# Side-chain chemistry of a minibinder against a DUF3247 protein

A surface that mixes opposite charges with small hydrophobic patches poses an awkward problem: a binder must cover the greasy parts while compensating polar groups for the water they lose. The DUF3247 domain-containing protein from Rhodanobacteraceae offered such a site, spread over a helix, strands and loops.

Target sequence: MSKQAPRICTTDADVGRLETLISQLPAHGRVVLSLRNGTTYTGVVKVRASTQVFRDPQGEEGINAVITLESPAAPHGAWNLWLDQVEHVEHLDSGLGGEN

Starting 90-residue minibinder: SREKLKPRILHAVGKAMRLLDAIERAEAEGDEEEAKNSMRELSNAADVAIFYMRKAGELLEPARELRRAKRKMRRITRKMLRKLDDLLEQ

Structure prediction before any mutation:
């Protein structure tokens, strides 16, 4: 059976958005991820994410993706984040100050 | 009514084909880490393609392009399994 996720994406638009986010998150990239709930995470992408099939708590199958972000501050500062909850990606290695 | 799943299937199959090429390149270059990462991504892409093919079969009779996509995916999956066997024998 499929792996478990708290949420799944089922529409073309939502799945397409996951793919767009993945394209913005190359391995070893330094990023700030802003989640829909306002939380932000700053770190380095450990490995390139990919879309996968998951089952939600209601037993429905759909698509999601997990990104692993490592904190530069501590060995235990790694986060596994669901990409359906990511609202914005900011790249910190931009040559023009990133934020703009 | 009928849902059009064809673009999603073709996208996943296309990604799987590109990842198979990436694995072959990584193996030729001796880049074991990239080969393993690309194999994981290929496995995920294959699962996504199979998921959409099942949905297409549940909603309507498979189109001829769906059958072609299934055949391509079987070939890709078979090649991936052979490469995994080769790596495990090292």
């Amino acid at each position: 059976m499929s792996k478990q996720a708290p949420r799944i994406c089922t529409t073309d638009a939502d799945v397409g958005r996951l793919e767009t986010l993945i394209s913005q998150l190359p391995a070893h990239g330094r990023v700030v991820l802003s989640l829909r709930n306002g939380t932000t995470y700053t770190g380095v992408v450990k490995v390139r994410a990919s879309t996968q099939v998951f089952r939600d708590p209601q037993g429905e199958e759909g698509i999601n993706a997990v990104i692993t972000l490592e904190s530069p501050a501590a060995p235990h500062g790694a986060w596994n984040l669901w990409l359906d909850q990511v609202e914005h990606v900011e790249h910190l290695d931009s040559g023009l100050g990133g934020e703009n | 009514s009928r849902e059009k799943l064809k673009p999603r299937i073709l996208h996943a199959v296309g990604k799987a084909m590109r990842l198979l090429d990436a694995i072959e390149r990584a193996e030729a270059e001796g880049d074991e880490e990239e080969a393993k990462n690309s194999m994981r991504e290929l496995s995920n892409a294959a699962d996504v393609a199979i998921f959409y093919m099942r949905k297409a079969g549940e909603l309507l009779e498979p189109a001829r392009e769906l059958r072609r996509a299934k055949r391509k995916m079987r070939r890709i999956t078979r090649k991936m399994l052979r490469k995994l066997d080769d790596l495990l024998e090292q």

The structures and binding outcomes described here all came from computation, and nothing was measured at the bench. Substitutions were made in the binder, and each candidate was compared with the template, the best design up to that point.

## Candidate 1: R8L

Binder R8, in helix 1, formed a salt bridge with target D12, hydrogen-bonded to its backbone and lay against target V15. With R8L, predicted binding was reduced. Leucine still touched both residues, and a few contacts appeared elsewhere, but these apparently could not replace arginine's charge and hydrogen bond.

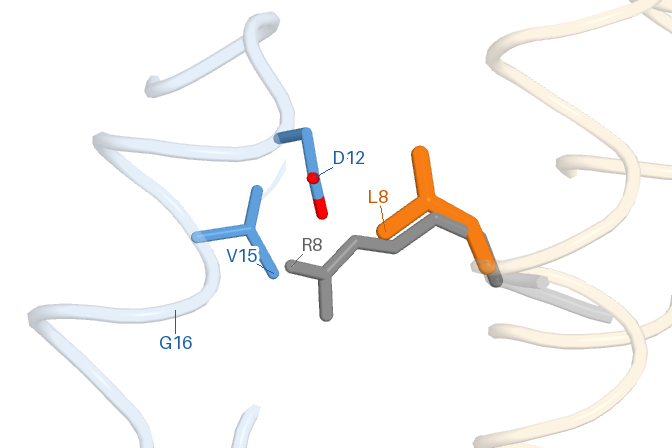
R8L beside target D12, V15 and G16, with the old side chain gray, the new one orange and target residues blue. Dashes in these pictures mark polar contacts in a single prediction; the description keeps to bonds found in a majority of the models.

## Candidate 2: E41Q and Y52M

In binder helix 2, E41 lay against target R48 in a salt bridge, while Y52 only grazed target V15 and I63. The pair E41Q and Y52M came out far behind in the prediction. Glutamine merely brushed the target's R48–S50 loop, methionine skimmed V15, and binder E34 also lost its bridge to R48. Removing the negative charge was a plausible cause, though Y52M may have contributed.

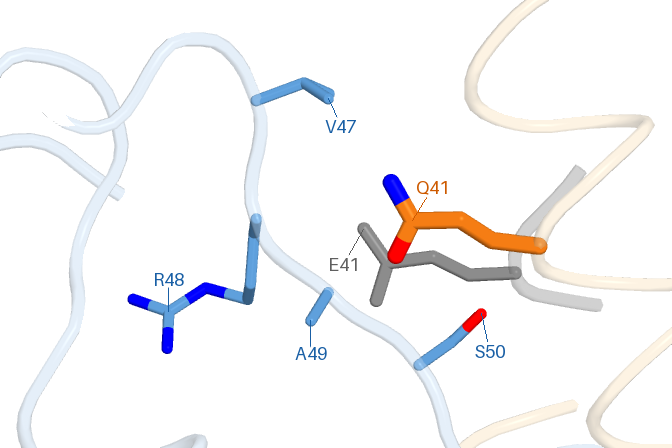
E41Q with target V47, R48, A49 and S50.

## Candidate 3: R8A

R8A cut back the arginine that engaged target D12 and V15 to a methyl group. This reduced predicted binding. Alanine made no lasting contact with the target, presumably being too short to reach.

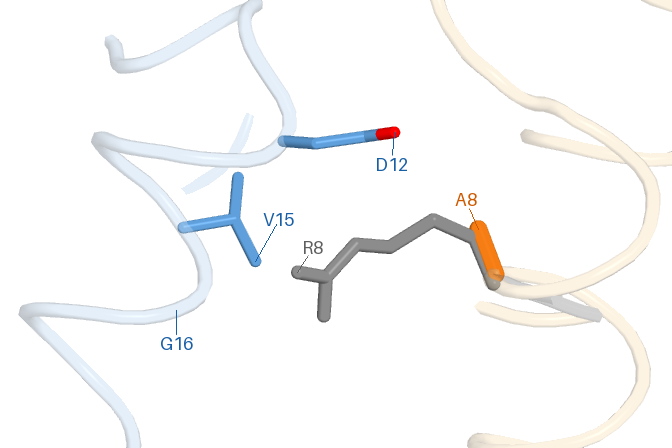
R8A with target D12, V15 and G16.

## Candidate 4: N37Q and F51Y

N37Q and F51Y both fell in helix 2, where the asparagine rested on target V47 and the phenylalanine covered target V53, E61 and I63. Predicted binding improved, and this candidate became the template, carrying both substitutions forward.

The longer glutamine lay along target R48 and hydrogen-bonded to it. Tyrosine kept the old ring's contacts and added target G62. In helix 1, binder H11 met target E19, and binder K15 gained a hydrogen bond to target T51. Extra reach at either substituted position could have helped, but their contributions were not separated.

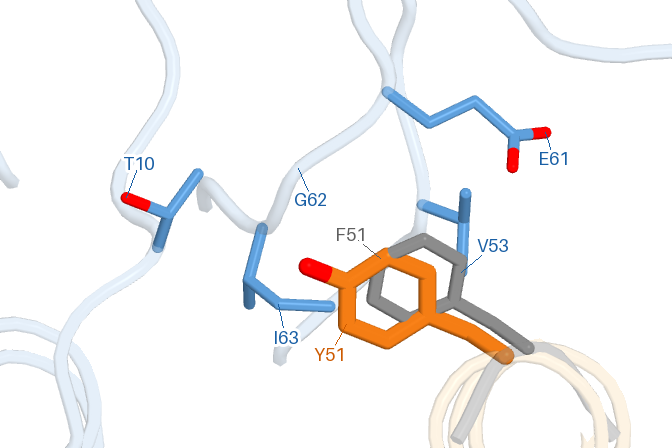
F51Y with target T10, V53, E61, G62 and I63.

## Candidate 5: R8D and S38Q

R8D reversed the charge paired with target D12, and S38Q lengthened a helix 2 serine that just brushed target R48. The prediction put this candidate far behind. Aspartate sat close to the like charge of D12, and binder K15 lost its bonds to target E19 and T51. Glutamine remained marginal to R48. Repulsion was the likelier explanation, although neither substitution was tried alone.

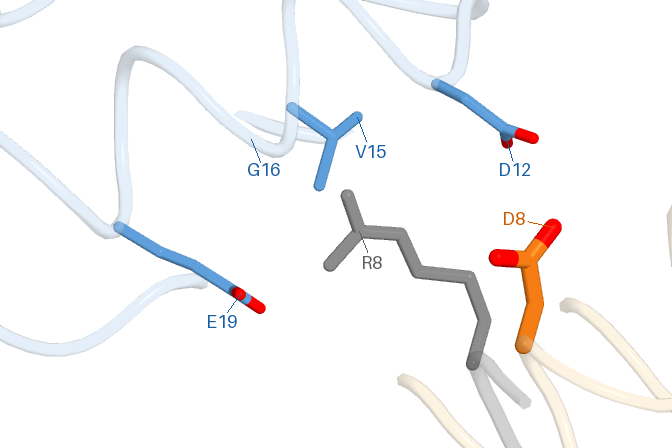
R8D with target D12, V15, G16 and E19.

## Candidate 6: S38N

S38N placed an amide where serine had scarcely reached target R48. Predicted binding was essentially unchanged, and the template stayed. Asparagine hydrogen-bonded to R48, but binder E41 no longer lay against that arginine, so gain and loss may have cancelled.

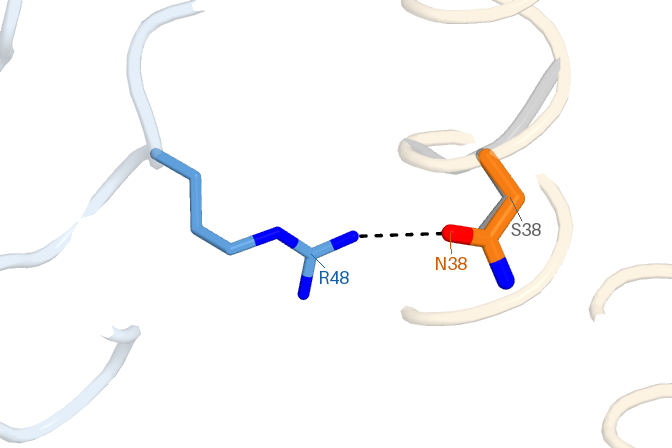
S38N with target R48.

## Candidate 7: E41Y and N44T

In the template, binder E41 bridged to target R48 and also touched S50; binder N44 hydrogen-bonded to that serine and leaned on target Q52. E41Y with N44T sharply reduced predicted binding. Tyrosine only grazed target V47, while threonine kept Q52 but lost the hydrogen bond. Binder E34 and Q37 also loosened their hold on R48. Either substitution could have hurt, since each removed a polar link to the same loop.

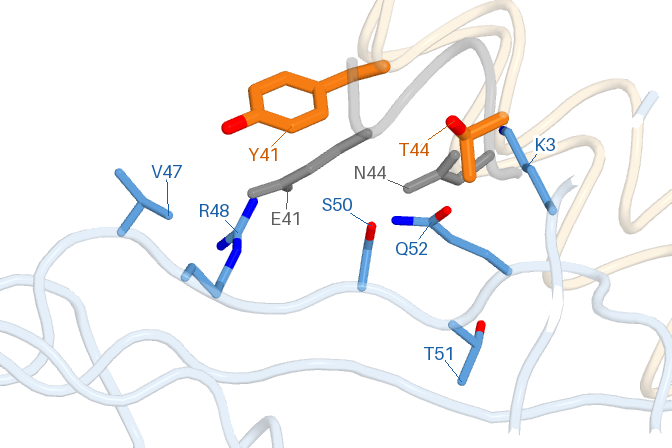
E41Y and N44T with target K3, V47, R48, S50, T51 and Q52.

## Candidate 8: R8M

R8M put a long, flexible, neutral chain in place of the arginine bonded to target D12. Predicted binding fell steeply. Methionine touched target D12 and V15, as leucine had, again suggesting that shape could not replace the polar interactions. The contacts did not explain why it fared worse than leucine or alanine.

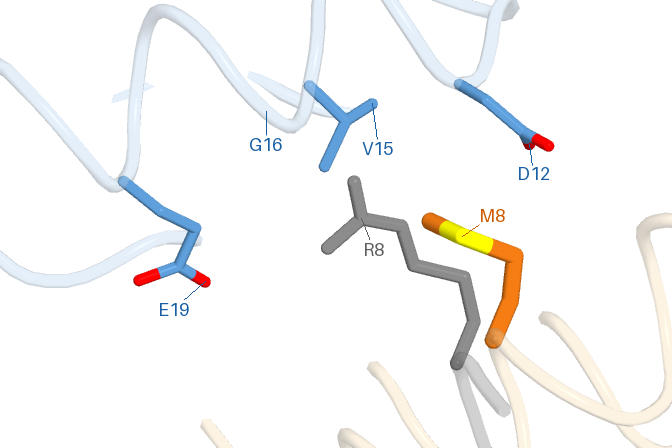
R8M with target D12, V15, G16 and E19.

## Candidate 9: E41V

E41V swapped the glutamate spanning target R48 and S50 for a short, branched hydrophobe. It came out far behind in the prediction. Valine retained only S50, binder Q37 no longer lay along R48, and binder K15 lost target T51. This single substitution suggested that glutamate both paired with the arginine and steadied surrounding contacts.

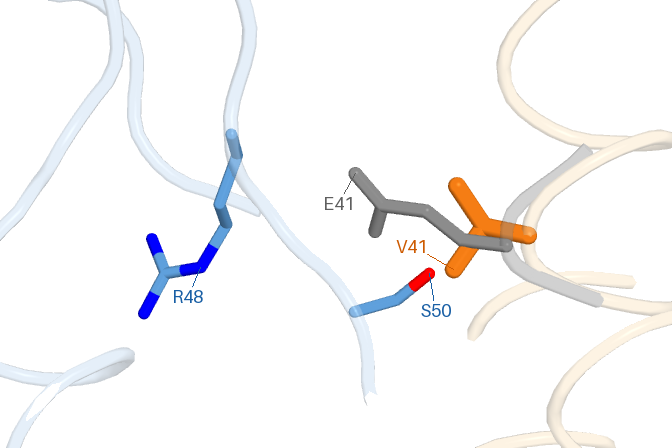
E41V with target R48 and S50.

## Candidate 10: S38A and E41W

S38A trimmed the serine at the fringe of target R48, while E41W replaced that arginine's salt-bridge partner with an indole. Together they reduced predicted binding. Alanine made no steady contact, and binder E34 lost its bridge to R48. Tryptophan, however, lay against target V47 and R48 and hydrogen-bonded to the R48 backbone. That may have softened the loss relative to other replacements of E41, although S38A complicated the comparison.

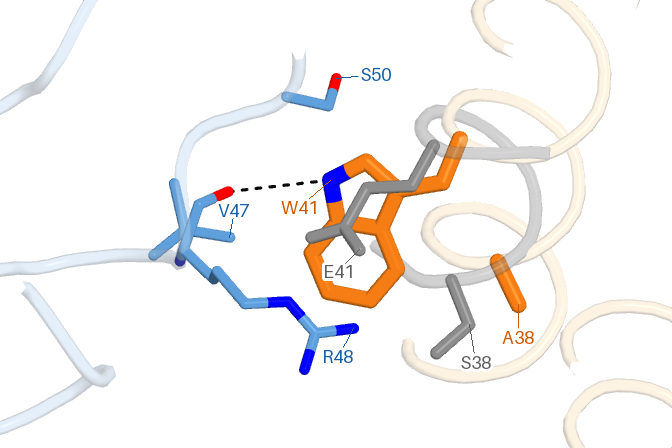
E41W and S38A with target V47, R48 and S50.

## Candidate 11: R40I

Binder R40, in helix 2, only skimmed target V47. R40I left predicted binding about the same, and the template was retained. Isoleucine found no stable contact, so this position probably contributed little with either side chain.

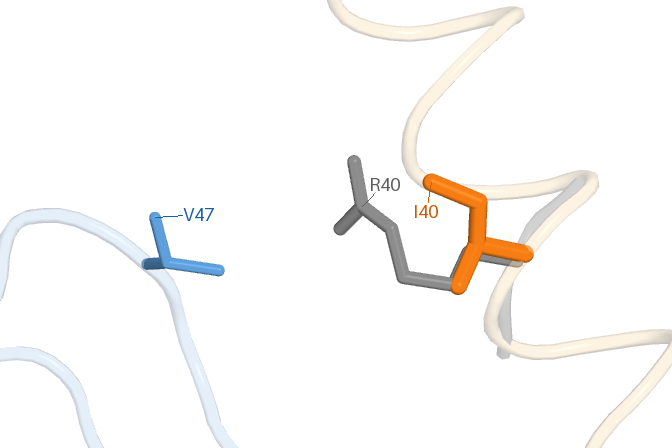
R40I with target V47.

## Candidate 12: R54L

R54L removed a helix 2 arginine that formed a salt bridge with target E61. The candidate came out level in the prediction and was not adopted. Leucine did not engage the target, and binder E41 lost some contact with target R48. The E61 bridge was apparently dispensable, perhaps because pairing charges at an interface's edge barely repays their desolvation.

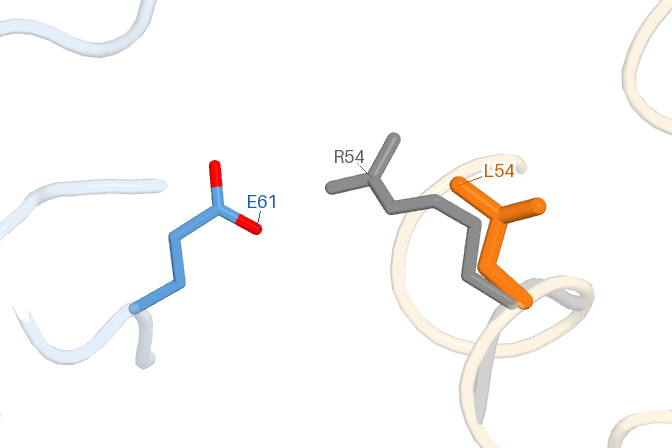
R54L with target E61.

## Candidate 13: E41L

E41L put a hydrocarbon of roughly similar size in place of the glutamate contacting target R48 and S50. Predicted binding was greatly reduced. Leucine hardly reached either residue, binder E34 lost its salt bridge, and binder Q37 and K15 lost contacts too. Alongside valine, this pointed to the carboxylate as the feature that mattered.

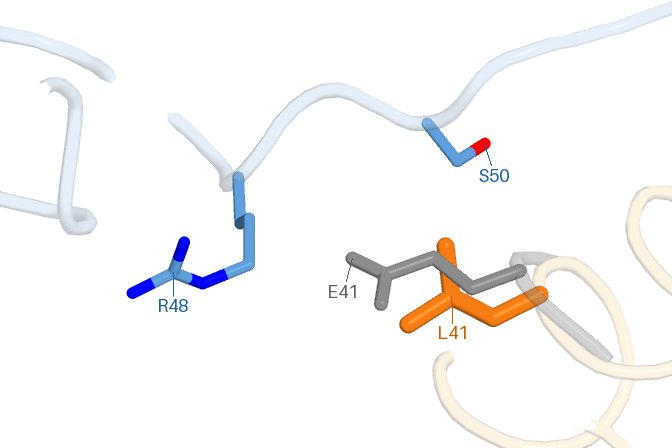
E41L with target R48 and S50.

## Candidate 14: Q37R

Binder Q37 lay along target R48 and hydrogen-bonded to it. With Q37R, the design came out behind in the prediction. The new arginine had no steady partner, and the pose shifted: binder R8 picked up target E19, while binder H11 and K15 let go of it. Repulsion from R48 may have driven the rearrangement.

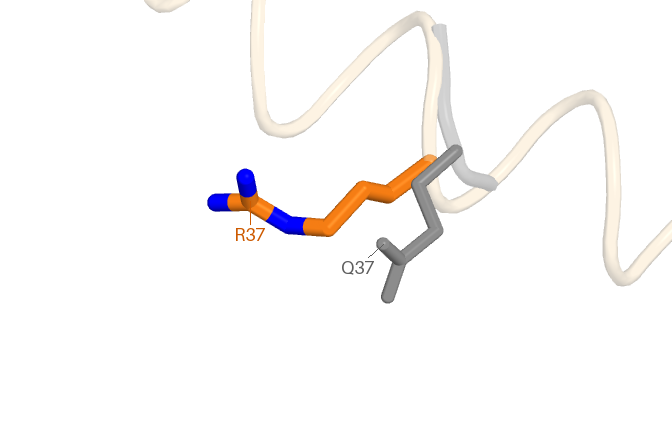
Q37R with the old binder laid onto the new pose, and no target residue near enough to draw.

## Candidate 15: N44S

N44S shortened the side chain that hydrogen-bonded to target S50 and rested on Q52. Predicted binding was reduced. Serine only brushed target S50, T51 and Q52, and binder E41 lost S50 as well. A hydroxyl can hydrogen-bond, but here it probably lacked the amide's reach.

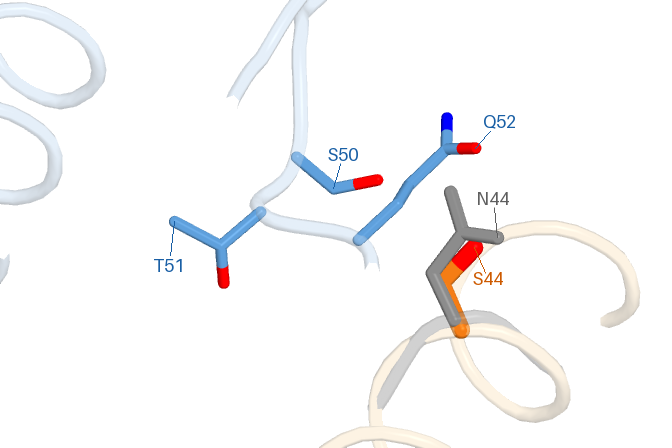
N44S with target S50, T51 and Q52.

## Candidate 16: M73N

Binder M73 sat in a loop, without lasting target contact. M73N improved predicted binding and was carried forward in the new template. Asparagine did not engage the target either, but binder K55 gained a hydrogen bond to the backbone of target T10. Asparagine often suits turns and may have influenced helix placement, though the contacts did not establish a cause.

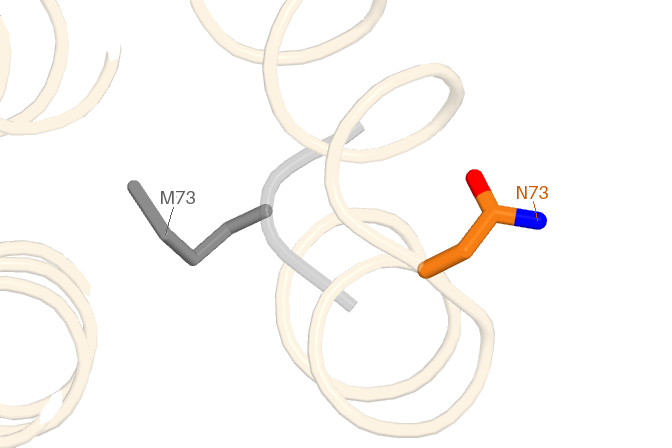
M73N with the old binder laid onto the new pose, and no target residue close enough to show.

## Candidate 17: E33Y and K55H

E33Y and K55H altered helix 2, where the glutamate had no steady target contact and the lysine bonded to the backbone of target T10. The prediction placed the pair behind the template. Tyrosine reached target A27 and H28 and hydrogen-bonded to the K46 backbone, while histidine lost T10 and only grazed target E61. Binder Q37, S38 and E41 each lost a contact with target R48. The new contacts seemingly failed to offset these losses, which could not be assigned to one substitution.

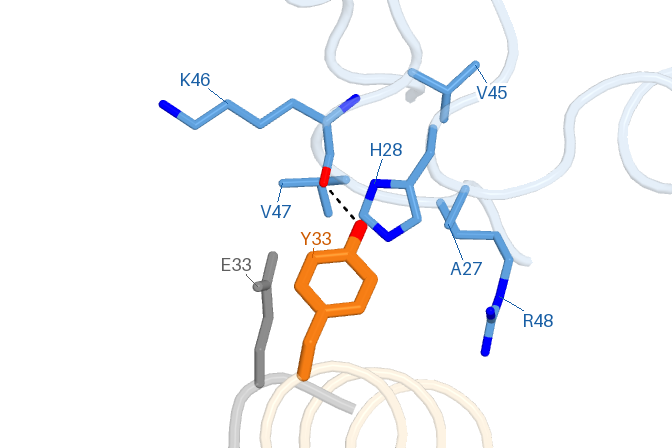
E33Y with target A27, H28, V45, K46, V47 and R48.

## Candidate 18: N44S and Y51V

N44S, at the link to target S50 and Q52, was combined with Y51V, which removed the ring covering target V53, E61, G62 and I63. Predicted binding was drastically reduced. The binder could not be placed reliably, leaving no contacts to interpret. Since N44S alone had cost less, albeit in the preceding template, losing the ring probably added to the damage.

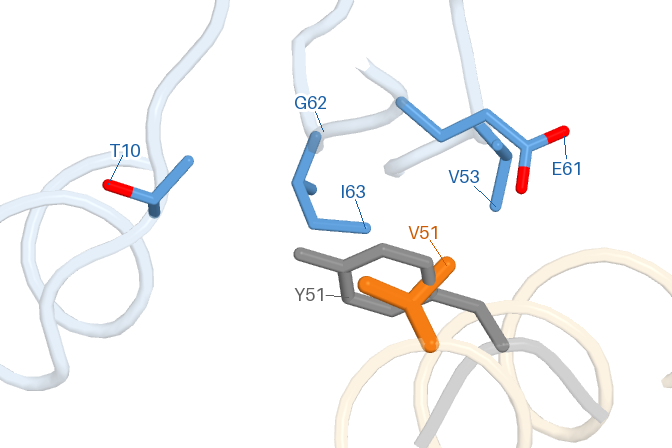
Y51V with target T10, V53, E61, G62 and I63.

## The final design

The best design was candidate 16, carrying N37Q, F51Y and M73N. It came out far ahead of the start in the prediction, with a confidently modelled interface.

Final sequence: SREKLKPRILHAVGKAMRLLDAIERAEAEGDEEEAKQSMRELSNAADVAIYYMRKAGELLEPARELRRAKRKNRRITRKMLRKLDDLLEQ

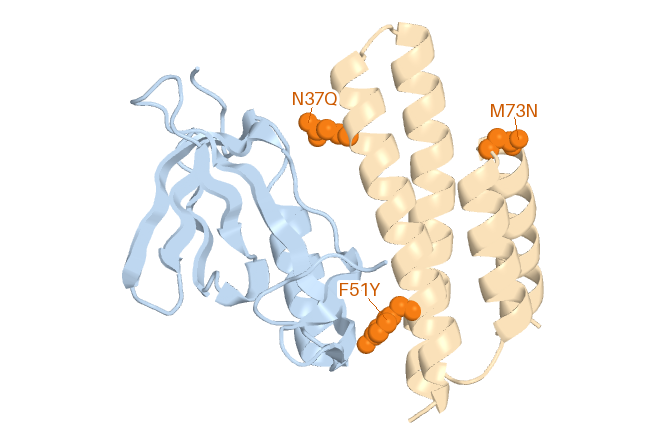
The final complex, with the target pale blue, the binder pale orange and side chains that differ from the start as orange spheres.

## What this target wants

The predictions favored complementary charges at two anchors: binder R8 against target D12, and binder E41 against target R48. Binder E34, Q37 and S38 also surrounded R48, and binder K15 paired with target E19, although E34 and K15 were never varied.

Farther along helix 2, the predictions favored asparagine at 44 to reach target S50, and probably an aromatic ring at 51 over target V53 and I63, beside binder V48. Asparagine was preferred to methionine at loop position 73, while positions 40 and 54 tolerated the hydrophobes tried.

The predictions argued against neutral or reversed charges at either anchor, arginine at 37 near target R48, and a shorter side chain at 44.